# A minibinder against a tetratricopeptide repeat domain

The starting design is a 75-residue minibinder that lays two helices and part of a sheet against a largely helical target, the tetratrico peptide repeat group 5 domain-containing protein from Gemmatimonadales. All structures and changes in binding described here come from prediction, not experiment.

Target sequence: MEAELRGNTDDHRLHGSLGIAYAGLGRKDDAVREAKLGVELMPVERNAFDGIYRVEDLARVYAMVGEHEAAIDQLDYLLSIPGQISVPLLRIDPTWDALSENPRFQALLAKYDQPSE

Starting binder: MKFYSRIVDDLKDDSELRKQFLSILKEEGLTLRKIIVDGKTFYYLFDEKNGRIVYAEEVDDPNLLEEEDYIVVNQ

A model of the two together, with the target as the first chain:
Amino acid sequence: MEAELRGNTDDHRLHGSLGIAYAGLGRKDDAVREAKLGVELMPVERNAFDGIYRVEDLARVYAMVGEHEAAIDQLDYLLSIPGQISVPLLRIDPTWDALSENPRFQALLAKYDQPSE
Amino acid sequence: MKFYSRIVDDLKDDSELRKQFLSILKEEGLTLRKIIVDGKTFYYLFDEKNGRIVYAEEVDDPNLLEEEDYIVVNQ
């Protein structure tokens, strides 16, 4: 019998998803641990297309559990690179409403909401 | 209201991983539910102990997941 099995617990998608689920349950420490593990298992340096979703999961978890400065740190990074996050999306997704009164968040929106040529 | 998270979309094509995720959630008292409202399909995680939705995701395909993965809720 195998002493140790490598299973789906190494899959970055599982941990990102568990992070959000635990955040919804109000289990802050579990949520942050799982979302961070998702980022560690698929870092952007390894694969930017898949890795950006794990960083977005982490940002969402931070916002959901009240770690607003940490959430803003992740959003600043995501907005600095190509990806799915954008200022218009940050304005309409209710997840980020918890950050709306934070002056640093408002400065972040202004920083990246500049018209192109 | 649409949440811009990708749980269901991330797991849609890997049945083994999806079932592992849902099994863990069931131990935590969460169930996956499906509802169709005004022709729009939502999957959501429902906290059975507290009677509330903790996550929801709109999808384009009403048949995105297998019927065994969720509970159908009438509106």

The binder's N-terminal loop reaches target Arg60 and Asp93, while helix 1 meets target Arg13, Ile20 and Arg54. Helix 2 runs along target Leu14 and Leu18 toward Arg27, and the strands cover target Ala21, Gly24 and Leu25. Each mutant is made from, and compared with, the best design so far, called the baseline.

## Helix 2 and the N-terminal segment

The first mutant changes tyrosine 4 to arginine in the N-terminal loop, and leucine 17 to glutamate and glutamine 20 to lysine in helix 2. It scores below the baseline. Glu17 and Lys20 form salt bridges with target Arg13 and Asp11 respectively, but Glu17 also lies near the like-charged Asp11. Arg4 gives up the tyrosine's packing on target Leu89, Ile92 and Asp93, and its backbone hydrogen bond to Arg60. The new ion pairs apparently do not repay these costs.

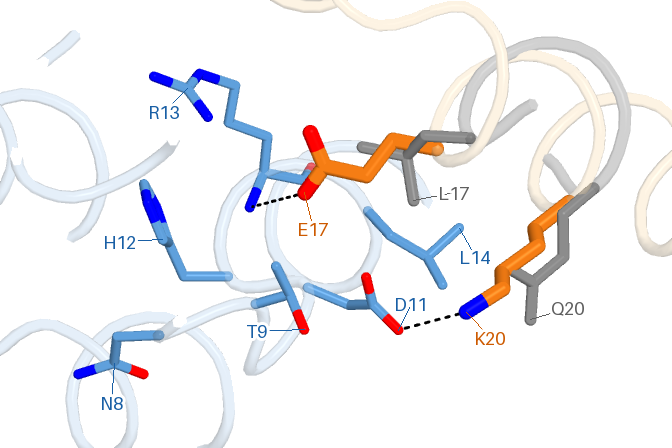
Leucine 17 to glutamate and glutamine 20 to lysine near target Asp11, Arg13 and Leu14, with old side chains gray, new ones orange and target residues blue. In every panel, a dashed line is a polar contact in that particular model; the text counts only contacts that most of the models share.

Three replacements in helix 2 follow: leucine 17 to isoleucine, leucine 25 to phenylalanine and glutamate 28 to serine. The mutant scores far below the baseline, and its position on the target becomes uncertain. Leu17 had rested on target Asp11 and Arg13, binder Leu25 had grazed target Leu18 and Ala21, and Glu28 had paired with target Arg27. A branched isoleucine or a bulky ring may fit poorly, but there are no reliable new contacts to check.

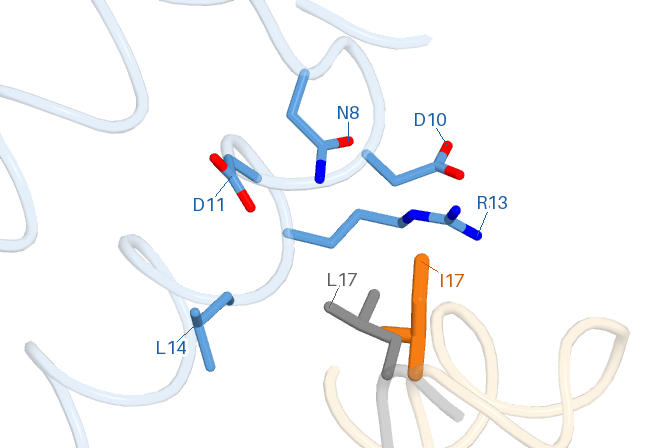
Leucine 17 to isoleucine beside target Asp11, Arg13 and Leu14.

Changing serine 5 to glycine in the loop and glutamine 20 to leucine in helix 2 gives a mutant that scores above the baseline. Position 5 only brushes target Arg60, before and after. Leu20 keeps the glutamine's contact with target Asn8 and adds target Arg6, whose long aliphatic stem can support a nonpolar neighbor. That packing may help, as may glycine's backbone freedom. Both replacements are carried forward.

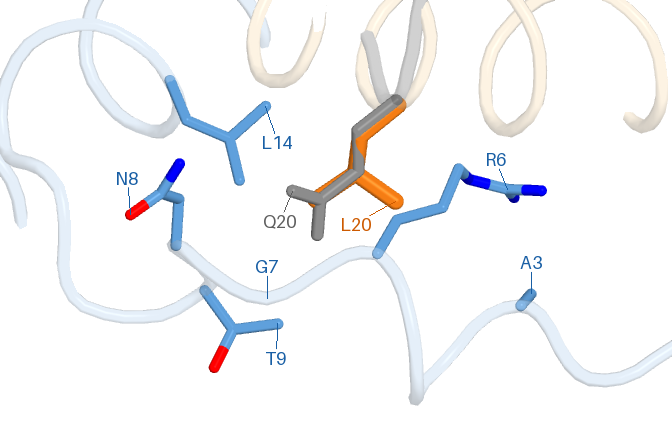
Glutamine 20 to leucine near target Arg6, Asn8 and Leu14.

With glutamate 16 to alanine, phenylalanine 21 to leucine and isoleucine 24 to glutamate, all in helix 2, the design scores below the baseline. Position 16 loses only a marginal contact with target Asn8. Leu21 reaches the same target residues as the ring did, Leu14, Ser17 and Leu18, with less bulk, while Glu24 hardly meets the Leu18 that isoleucine packed against. This nonpolar patch probably prefers fuller, uncharged cover.

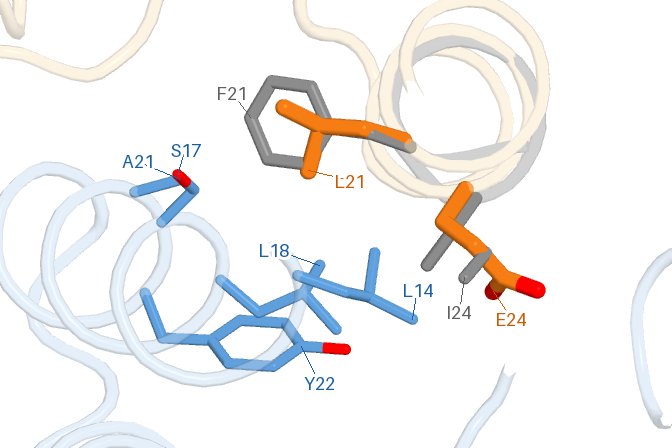
Phenylalanine 21 to leucine and isoleucine 24 to glutamate over target Leu14, Ser17 and Leu18.

Next come arginine 6 to lysine in the loop and isoleucine 7 to arginine in helix 1, which together score far below the baseline. Lys6 loses the arginine's contact with target Tyr53. Arg7 still lies on target Ser17 and Ile20 and gains a salt bridge to Asp57, but it brings positive charge close to target Arg54 and Arg60. Repulsion may outweigh the bridge, so a charge must be judged against all its neighbors.

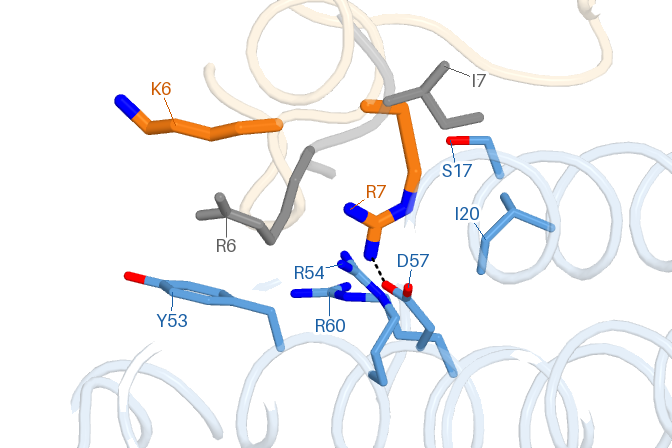
Isoleucine 7 to arginine and arginine 6 to lysine among target Ile20, Tyr53, Arg54, Asp57 and Arg60.

## The end of helix 2 and the interface rim

A mutant combining arginine 6 to isoleucine, glutamate 28 to alanine and, in strand 1, leucine 30 to arginine scores far below the baseline. No dependable binding arrangement emerges. The original side chains had met target Tyr53, Tyr22 and Arg27, and Leu25, respectively. Alanine cannot form a salt bridge, and Arg30 would put a charge by a nonpolar surface, but the three effects cannot be separated.

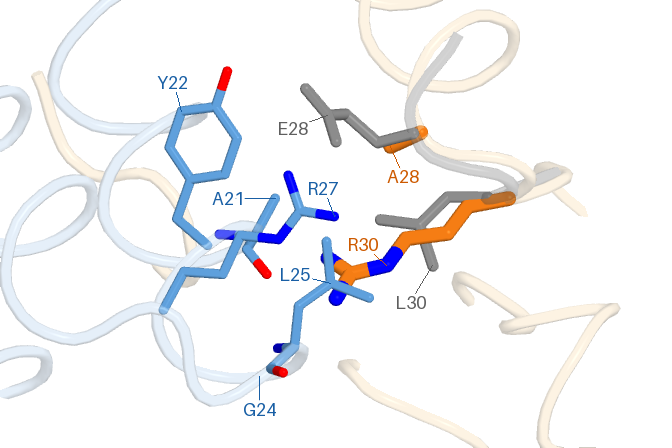
Glutamate 28 to alanine and leucine 30 to arginine, laid onto the earlier design's pose near target Tyr22, Leu25 and Arg27.

Glutamate 16 to glutamine with glutamate 28 to serine, both in helix 2, scores level with the baseline and is not adopted. Gln16 has no lasting target contact. Ser28 trades packing on target Tyr22 and the Arg27 salt bridge for a hydrogen bond to that arginine. The bridge thus looks dispensable, and the earlier drop in the mutant containing Ser28 more likely arose at binder position 17 or 25.

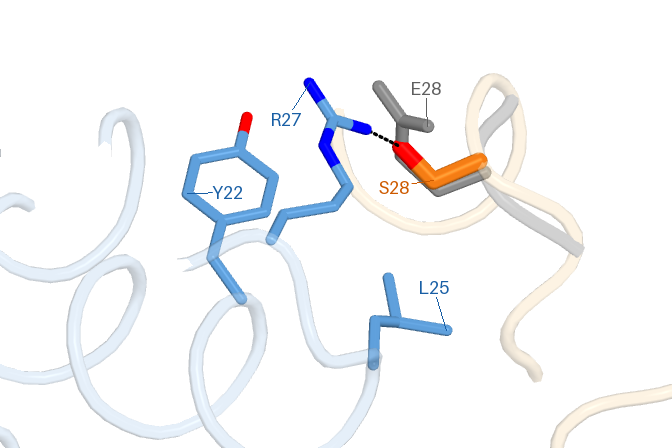
Glutamate 28 to serine beside target Tyr22, Leu25 and Arg27.

The pairing of aspartate 9 to leucine in helix 1 with lysine 40 to glutamate in strand 2 scores above the baseline. Neither position touches the target steadily, before or after. Elsewhere, binder Asp10 gains packing on target Arg13 and binder Leu45 on target Ala21, while Tyr4 loses its hydrogen bond to target Arg60. The effect may be indirect, perhaps through leucine's greater preference for helices. Both replacements join the baseline.

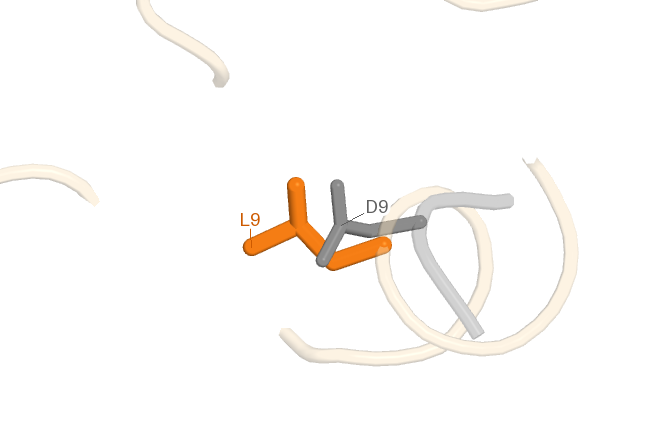
Aspartate 9 to leucine, with no target residue close enough to be drawn.

Isoleucine 7 to leucine, glutamate 28 to aspartate and, in strand 3, tyrosine 55 to lysine together score far below the baseline. Leu7 loses the contacts with target Ser17 and Ile20, although it differs from isoleucine only in branching. Lys55 leaves target Ile20 and Arg60, keeping Met64 and reaching Gly24. Asp28 retains the bridge to target Arg27 and hydrogen-bonds to Tyr22. Uncovering target Ile20 from two sides is the likelier cause.

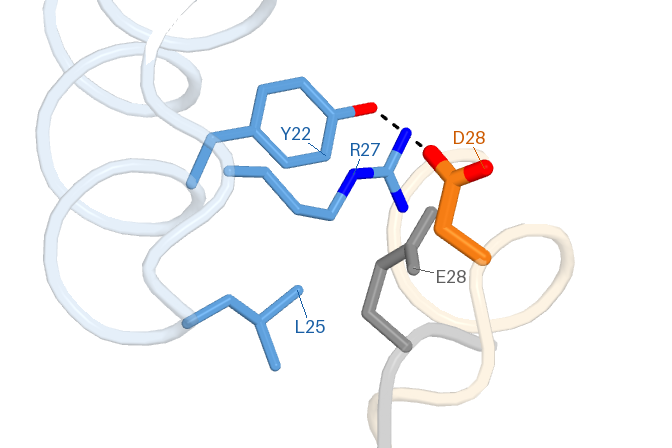
Glutamate 28 to aspartate near target Tyr22, Leu25 and Arg27.

Another mutant carries threonine 31 to serine in strand 1, alanine 56 to serine in strand 3 and valine 72 to glutamate in the C-terminal loop. It scores above the baseline, and all three replacements are kept. Ser56 just grazes target Pro94, and the other two positions remain without steady target contacts. So small a change at the interface does not explain the gain.

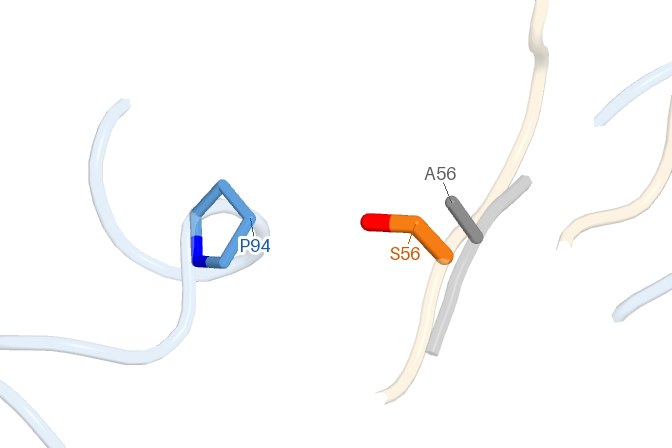
Alanine 56 to serine beside target Pro94.

## The Arg13 region and the strands

When leucine 17 to asparagine is combined with tyrosine 55 to glutamine, the design scores far below the baseline and cannot be placed reliably. Leu17 had packed on target Asp11, Arg13 and Leu14, and Tyr55 on target Ile20 and Arg60. Polar amides would plausibly replace little of the nonpolar surface at either site.

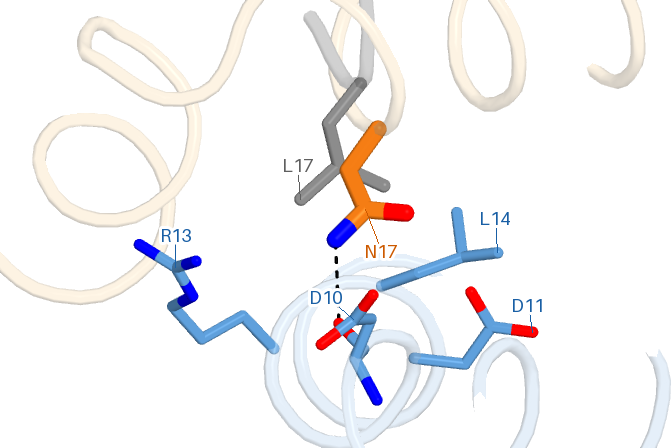
Leucine 17 to asparagine near target Asp11, Arg13 and Leu14.

Aspartate 14 to leucine, in the loop between the helices, plus leucine 17 to arginine scores far below the baseline. Again the binding geometry is unresolved. Removing Asp14 relieves a like-charge approach to target Asp11, but it also removes a salt bridge to target Arg13, just as Arg17 would add positive charge beside that residue. The combination probably suits Arg13 poorly.

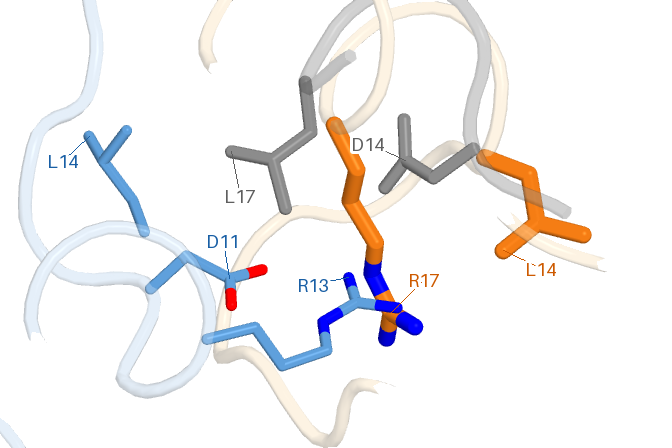
Leucine 17 to arginine and aspartate 14 to leucine, laid onto the earlier design's pose by target Asp11, Arg13 and Leu14.

Aspartate 10 to tyrosine in helix 1 comes with serine 23 to lysine and glutamate 28 to histidine in helix 2. This mutant scores far below the baseline. Tyr10 keeps the contacts with target Arg13 and adds packing on Tyr53, Arg54 and Asp57, but the Arg54 salt bridge becomes a hydrogen bond. His28 makes the same trade at target Arg27, and position 23 stays out of contact. Since Ser28 tolerated that trade, suspicion falls more on position 10, where extra contacts need not mean a better fit.

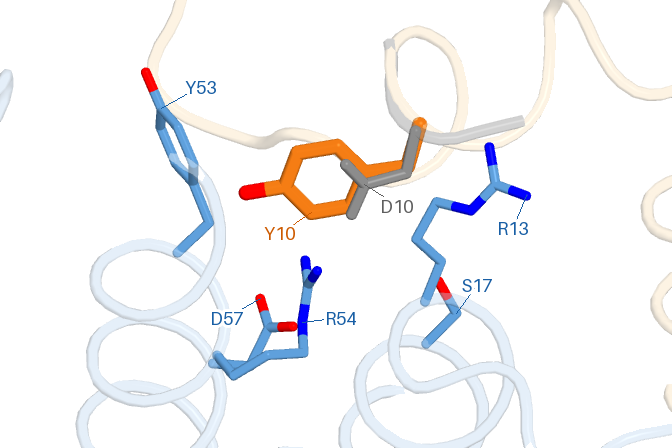
Aspartate 10 to tyrosine among target Arg13, Tyr53, Arg54 and Asp57.

In strands 2 and 3, leucine 45 to phenylalanine with serine 56 to proline scores far below the baseline, leaving no trustworthy model of the complex. Leu45 had rested on target Ala21, where a ring may be too large. Ser56 had only skimmed target Pro94, but proline lacks a backbone NH and could disrupt the binder's sheet.

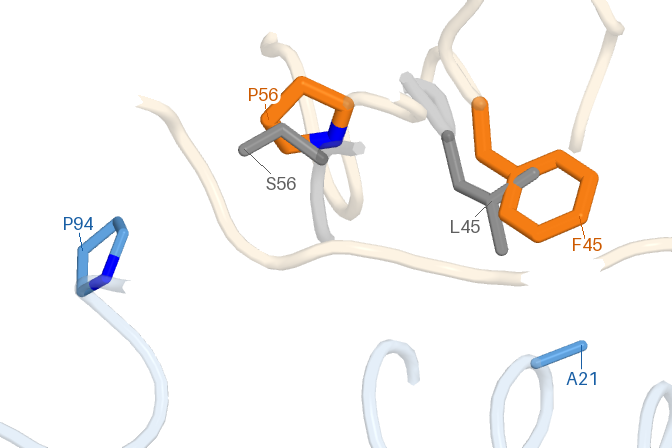
Leucine 45 to phenylalanine and serine 56 to proline, with target Ala21 and Pro94.

## The N-terminal loop and helix 1

A mutant with tyrosine 4 to lysine, glycine 5 to tyrosine and glutamate 28 to aspartate scores below the baseline. Lys4 loses the ring's packing on target Asp93 and Pro94. Tyr5 only brushes target Glu56 and Arg60, although binder Phe3 now reaches Pro94. Asp28 again holds target Arg27 and hydrogen-bonds to Tyr22. As with arginine earlier, a flexible cation seems a poor substitute for the ring at position 4.

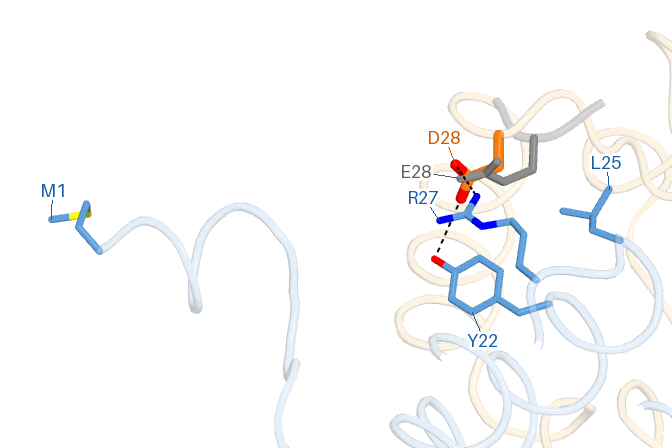
Glutamate 28 to aspartate beside target Tyr22, Leu25 and Arg27.

Isoleucine 7 to asparagine, aspartate 10 to glutamate and, in strand 3, valine 54 to leucine score far below the baseline as a set. Locally, little looks amiss: Asn7 stays on target Ser17 and Ile20 and hydrogen-bonds to the serine, Glu10 keeps the bridge to target Arg54, and Leu54 adds target Leu25 to its Gly24 contact. However, binder Tyr4, Leu30 and Tyr55 lose target Pro94, Ala21 and Arg60, respectively. A subtle shift, or a polar amide against Ile20, may be responsible.

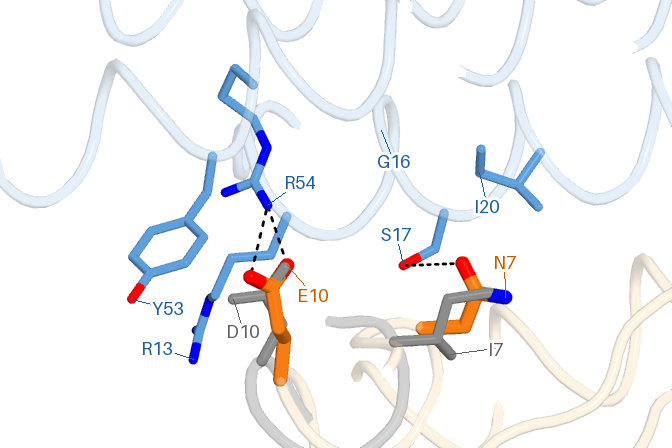
Aspartate 10 to glutamate and isoleucine 7 to asparagine near target Arg13, Ser17, Ile20 and Arg54.

## What the target wants

The best design carries Gly5, Leu9, Leu20, Ser31, Glu40, Ser56 and Glu72. It scores far above the starting design, with a confidently predicted interface.

Final binder: MKFYGRIVLDLKDDSELRKLFLSILKEEGLSLRKIIVDGETFYYLFDEKNGRIVYSEEVDDPNLLEEEDYIEVNQ

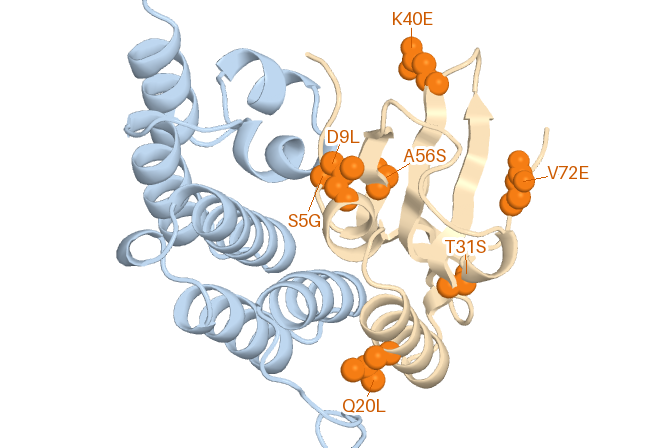
The final complex, with the target pale blue, the binder pale orange and the side chains that differ from the start as orange spheres.

Because replacements came in groups, each preference is an inference. The predictions favor nonpolar cover along the target helix running from Leu14 to Leu25, supplied by binder Ile7, Leu17, Phe21, Ile24, Leu30, Leu45, Val54 and Tyr55. Shape appears to matter alongside hydrophobicity, especially at positions 7 and 17, where even mutants containing an isomer score far lower.

Around this core, they favor binder Tyr4 against target Asp93 and Pro94, binder Arg6 against target Tyr53, and aspartates at binder positions 10 and 14 facing target Arg54 and Arg13. Position 28 pairs with target Arg27 as glutamate but tolerates serine.

The predictions argue against polar or charged side chains in the nonpolar core, added positive charge beside target Arg13, Arg54 or Arg60, and the combination of extra bulk and proline in the strands. They favor keeping the core intact and varying the rim and positions outside the interface, where the gains in predicted binding arise.